# Side-chain substitutions in a minibinder against LsrG

The target was the autoinducer-2 (AI-2) modifying protein LsrG from Planctomycetales.

Target sequence: MFCINVVLRVHEESKANEITDLLRKAGQLSRLEPGCLRFEVYHDNNDPQNLLLCEHWEDKEAWEVHKHAEAFTTIYQPQVLPHVDRTPYFCSLVE

Starting minibinder sequence: SVLEETARELRRMIDSAMARYMELTALYRALGGRDPEIGRQIRETRQLLYALARALSAVQEALQ

Modelled complex:
Amino acid sequence: MFCINVVLRVHEESKANEITDLLRKAGQLSRLEPGCLRFEVYHDNNDPQNLLLCEHWEDKEAWEVHKHAEAFTTIYQPQVLPHVDRTPYFCSLVE
Amino acid sequence: SVLEETARELRRMIDSAMARYMELTALYRALGGRDPEIGRQIRETRQLLYALARALSAVQEALQ
């Protein structure tokens, strides 16, 4: 299993709701992709500019496909990334 | 460049294969998830997607 958790810091508070809606749509599309086991978007209750992505992919190959799929290429990369600071954590699940 | 043209072609092939994957999985579910020929085509299309994604990533890396 390939796990990636991402902290997204939205640059401008006035864009936080728009970015959240875009991530909701990207999550909906991502969960239809081959090998997507989990794609969850969390909004920080204490800071409206902080979002967390929790992603589980069957393997790294599924994640490589994701980087070329609709959710990533039409929403995340062109519409979300220009407005956030991205900090990725490549993780192992601790059970 | 040849690498840029190749990257664009690989992206088109990925888009086409993803659309086929989505269509096949919807059909598979509609038929009760038991059609072995559709199941085989899903697995083949997924394998193709993995190969195409690796190829595109390699071409994009060469362009850097």

Every structure here was modelled, and every verdict on binding is a prediction drawn from those models rather than a measurement.

## Variant 1: M18V

Judged against the starting design, M18V was predicted to weaken binding greatly. M18, in the binder's first helix, had rested against P34 in a target loop, and with valine there the binder could not be placed reliably. Valine is short and branches next to the backbone, so it may have lacked the reach and flexibility of methionine. The starting design remained the current lead.

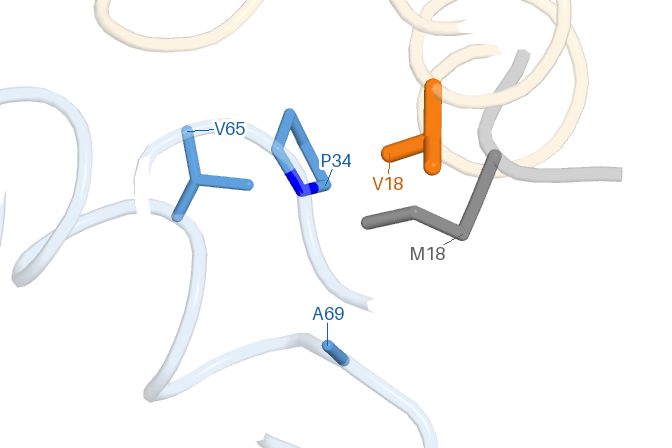
M18V is shown near target P34, V65 and A69, with the old side chain in gray, the new one in orange and target residues in blue. Throughout, dashed lines are the polar contacts of just the one model drawn; some don't hold up in repeat predictions, and the text doesn't count them.

## Variant 2: Y50R

Benchmarked against the current lead, the Y50R variant ranked lower for predicted binding. Y50, in the binder's second helix, had lain against target E61, A62 and V65. The arginine variant gave no dependable model of the complex, so its contacts could not be read. A charged side chain was plausibly a poor match for the nonpolar surface around target V65.

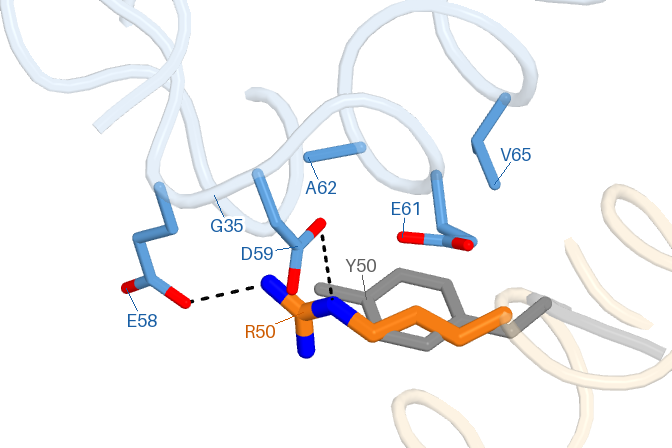
Y50R is shown with target residues including E61, A62 and V65.

## Variant 3: R11Q

Consider R11Q, which improved predicted binding by a wide margin. R11, in the first helix, had only grazed target H68 and T73, whereas glutamine formed a hydrogen bond to the backbone of H68. Its shorter, neutral side chain seems to have put an amide at a suitable distance, turning a loose approach into a directional contact. This variant became the current lead.

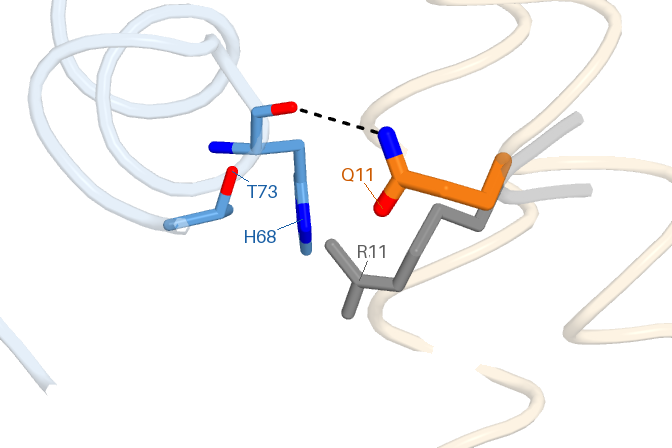
R11Q is shown beside target H68 and T73.

## Variant 4: M22I

Given M22I, the variant was expected to surpass the current lead in binding the target. Both methionine and isoleucine at this first-helix position leaned on target L32, so the contacts alone did not explain the gain. One possibility is that isoleucine, with fewer rotatable bonds, gave up less freedom on settling against the leucine. M22I was carried forward alongside R11Q.

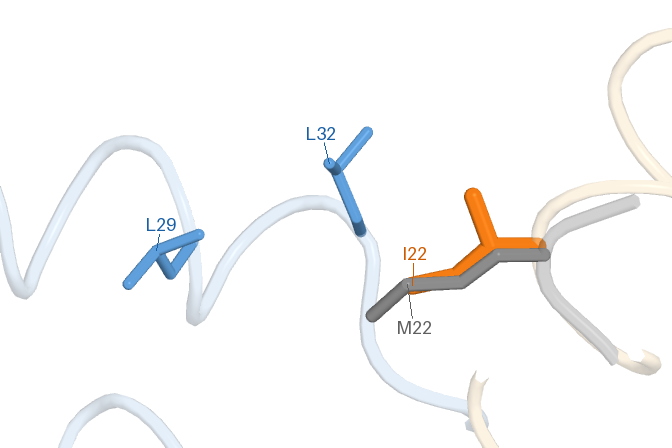
M22I is shown beside target L29 and L32.

## Variant 5: A53T

Compared with the current lead, A53T conferred much poorer predicted binding. A53, in the second helix, had sat against target V65, and threonine touched both E64 and V65. Elsewhere, however, binder S57 lost its hydrogen bond to target H68, and binder Y50 no longer packed against target D59. The extra bulk probably nudged the helix out of a close fit, showing how a new contact can come at the expense of its neighbours.

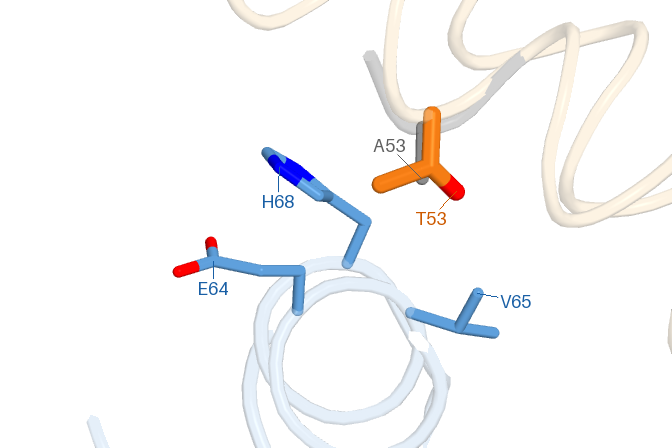
A53T is shown with target E64, V65 and H68.

## Variant 6: L49V

Set against the current lead, the L49V variant ranked lower for computed binding. L49, in the second helix, had nestled against target P34 and V65, while valine only brushed them. Binder Y50 also lost its hydrogen bond and packing with target D59. Valine preserved the hydrophobic character but was apparently too short to fill the space, and leucine was kept.

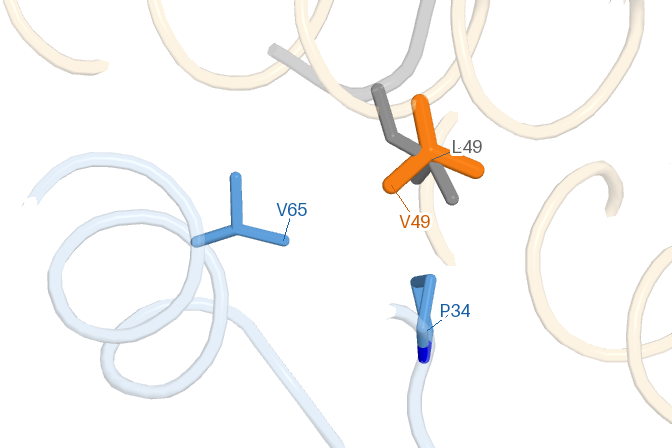
L49V is shown near target P34 and V65.

## Variant 7: Y21T

Next came Y21T, which sharply worsened predicted binding. Like the tyrosine it replaced in the first helix, threonine contacted target P34. Yet binder L49 came away from P34, and binder Y50 lost its packing against target D59 and A62. Aromatic rings often pair well with proline, and the broad face of tyrosine may have steadied the binder in a way that a small side chain could not.

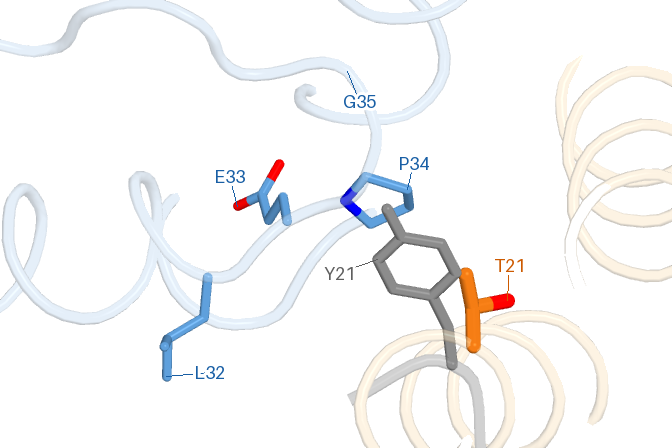
Y21T is shown alongside target L32, E33, P34 and G35.

## Variant 8: Q11D

With Q11D, the variant was expected to fall far short of the current lead in binding. The hydrogen bond from binder Q11 to the backbone of target H68 disappeared, leaving aspartate in only glancing contact, and binder Y50 stopped packing against target D59. Aspartate is one carbon shorter than glutamine, and its charged side chain cannot donate a hydrogen bond. Either difference could account for the loss.

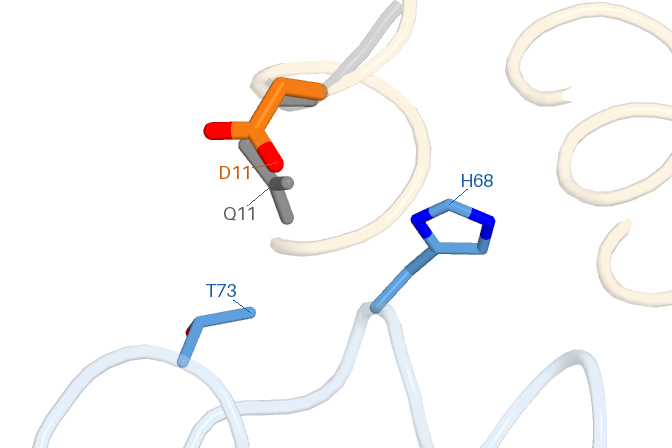
Q11D is shown next to target H68 and T73.

## Variant 9: S57H

Judged against the current lead, S57H brought a large drop in predicted binding. S57, in the second helix, had been hydrogen-bonded to target H68. Histidine found no lasting partner on the target, and the packing of binder Y50 against target D59 was lost too. Although histidine can form hydrogen bonds, its ring was probably too large to take the place of the serine hydroxyl.

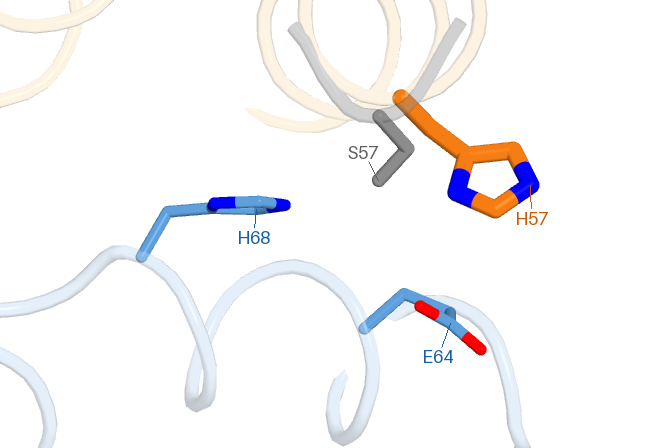
S57H is shown with target E64 and H68.

## Variant 10: Y21R

Benchmarked against the current lead, the Y21R variant ranked far lower for predicted binding. Arginine maintained the contact with target P34 and added a salt bridge to target E58. Around it the interface rearranged: binder I22 moved from target L32 to P34, while binder R46 and L49 both lost their hold on P34. New hydrogen bonds joined binder Y50 to target E58 and the backbone of binder A53 to target H68. These polar gains apparently could not make up for the missing ring and the disturbed nonpolar packing.

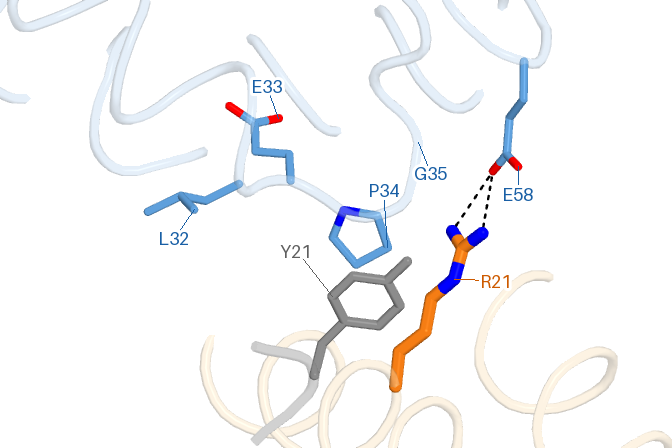
Y21R is shown with target residues including L32, P34 and E58.

## Variant 11: Q11T

Consider Q11T, which worsened modelled binding. Threonine made no persistent contact with the target, so the hydrogen bond to the backbone of target H68 was gone. Binder Y50 also ceased to pack against target D59. Threonine is neutral and polar like glutamine, which suggests that polarity alone was insufficient and that length and geometry mattered at this position.

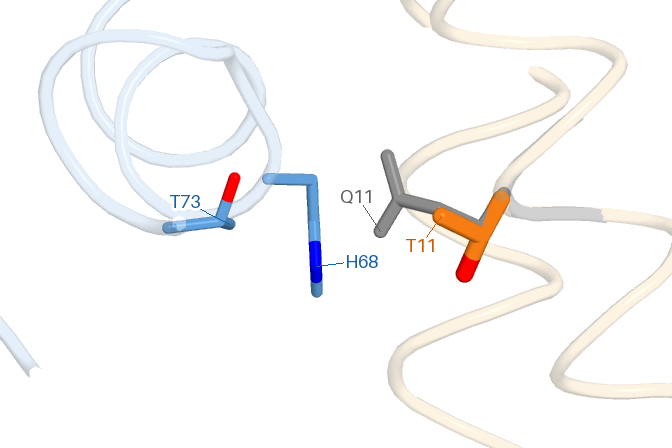
Q11T is shown near target H68 and T73.

## Variant 12: I14R

Given I14R, the variant was expected to bind far less well than the current lead. I14, in the first helix, had pressed against target H68, and the arginine variant yielded no trustworthy binding arrangement. With no new contacts to inspect, the explanation is tentative: a long, charged side chain may not have fitted where a compact hydrophobic one had met the histidine.

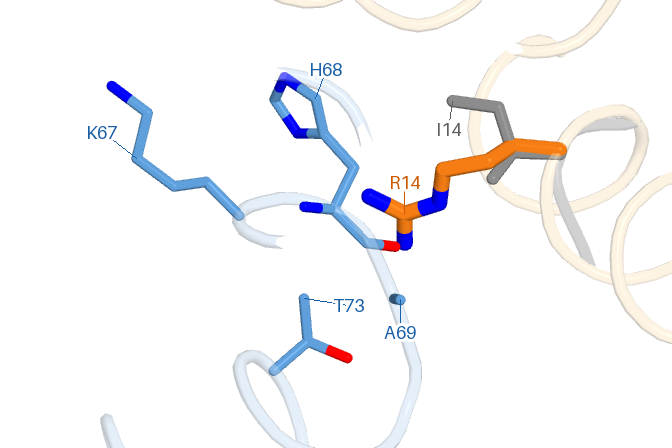
I14R is shown laid onto the earlier design's pose, with target K67, H68, A69 and T73.

## Variant 13: L49F

Relative to the current lead, L49F greatly diminished predicted binding. Phenylalanine still reached target P34 and V65, as leucine had. However, the adjacent binder residue Y50 picked up a contact with target P34 and gave up its hydrogen bond and packing with target D59. The larger, rigid ring may have crowded this region. Taken with L49V, the result pointed to a narrow size preference that leucine satisfied.

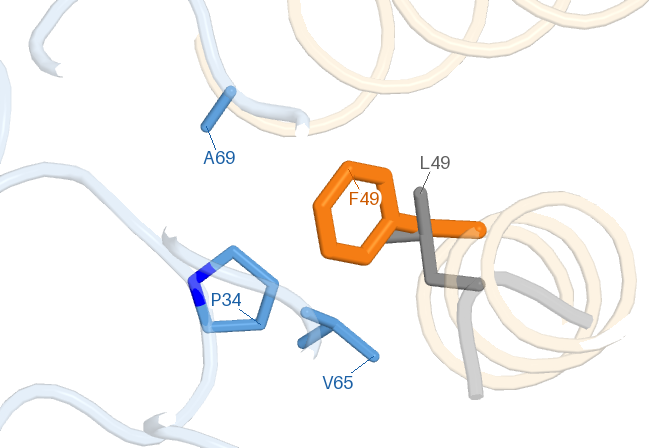
L49F is shown beside target P34, V65 and A69.

## Variant 14: Y21I

Against the current lead, the Y21I variant ranked much lower for computed binding. Isoleucine stayed in contact with target P34, but binder I22 left target L32, binder R46 left P34, and binder M18 traded target E33 for A69. Polar, charged and aliphatic replacements had now all retained the proline contact while unsettling others. The shape of tyrosine therefore seemed to matter for seating the binder on this loop.

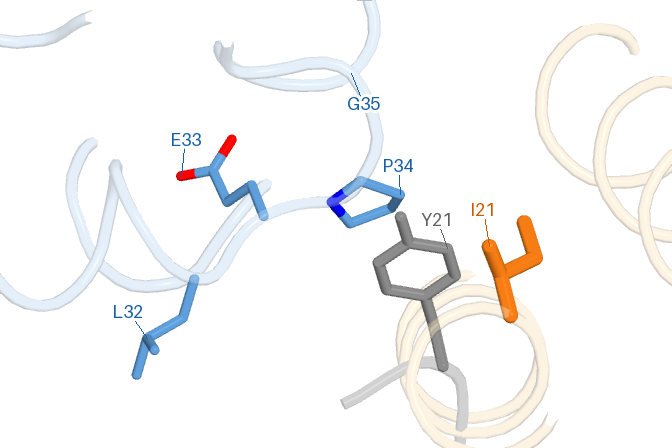
Y21I is shown with target L32, E33, P34 and G35.

## Variant 15: Y50W

Take Y50W, which reduced predicted binding. In the current lead, binder Y50 formed a hydrogen bond to target D59 and lay against D59, E61, A62 and V65. Tryptophan held on to E61 alone. Its bulkier ring system probably could not settle onto the same surface, leaving it out of touch with the nonpolar V65.

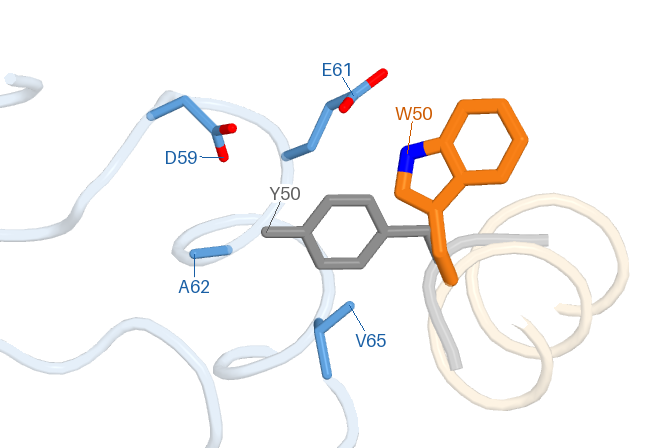
Y50W is shown near target D59, E61, A62 and V65.

## Variant 16: Y50V

Given Y50V, the variant was expected to surpass the current lead in binding the target. Valine gave up the tyrosine's contacts with target D59 and A62 but kept those with E61 and V65. Further along the second helix, the backbone of A53 gained a hydrogen bond to target H68, while R54 gained packing against target E61 and a salt bridge to target E64. The smaller side chain may have let the helix sit more favorably while preserving the V65 contact that tryptophan had lost. Y50V was carried forward.

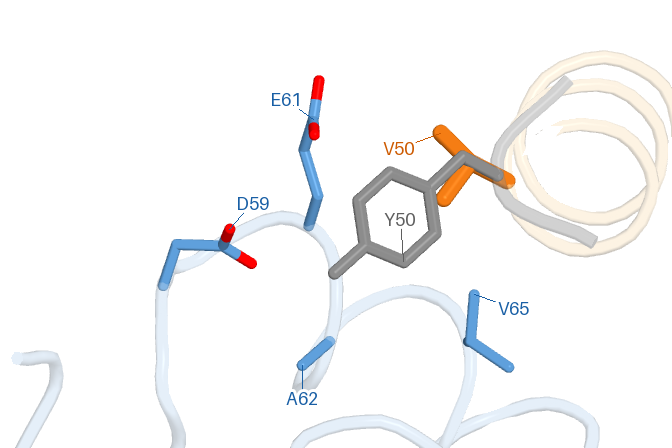
Y50V is shown near target D59, E61, A62 and V65.

## The final design

The best design overall combined R11Q, M22I and Y50V. It ranked far above the starting design for predicted binding, and its interface was modelled with confidence.

Final sequence: SVLEETARELQRMIDSAMARYIELTALYRALGGRDPEIGRQIRETRQLLVALARALSAVQEALQ

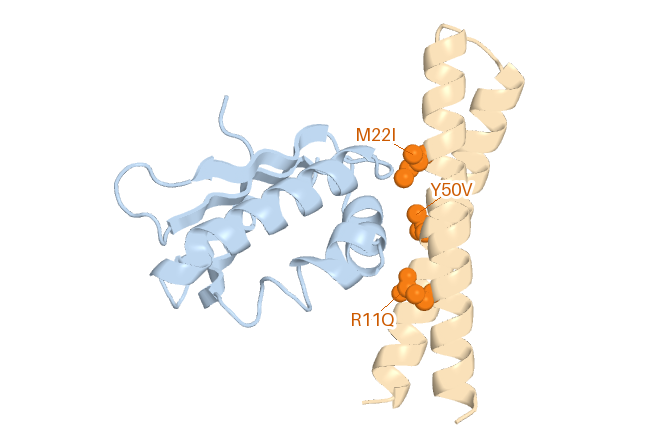
The whole final complex is shown with the target in pale blue, the binder in pale orange and the side chains that differ from the start as orange spheres.

## What LsrG wants from a binder

Around target L32 and P34, the predictions favor closely fitted nonpolar packing: methionine at binder position 18, tyrosine at 21, isoleucine at 22 and leucine at 49, which also reaches target V65. Along the target helix bearing E61 and V65, they favor compact side chains, with valine at binder position 50 and alanine at 53.

At target H68, the preferred arrangement mixes hydrogen bonds from binder Q11, S57 and the A53 backbone with hydrophobic cover from I14 and L56. Binder R46 paired with target E58 and D59 in the final model, and binder R54 with target E61 and E64. However, R46, R54 and L56 were never varied, so their importance is untested.

The predictions argue against added bulk at binder positions 49, 50, 53 and 57, against shorter substitutes for Q11, M18, Y21 and L49, and against arginine at 11, 14, 21 or 50. Overall, they favor side chains sized to leave the surrounding fit intact, since a new contact or salt bridge did not by itself ensure a better design.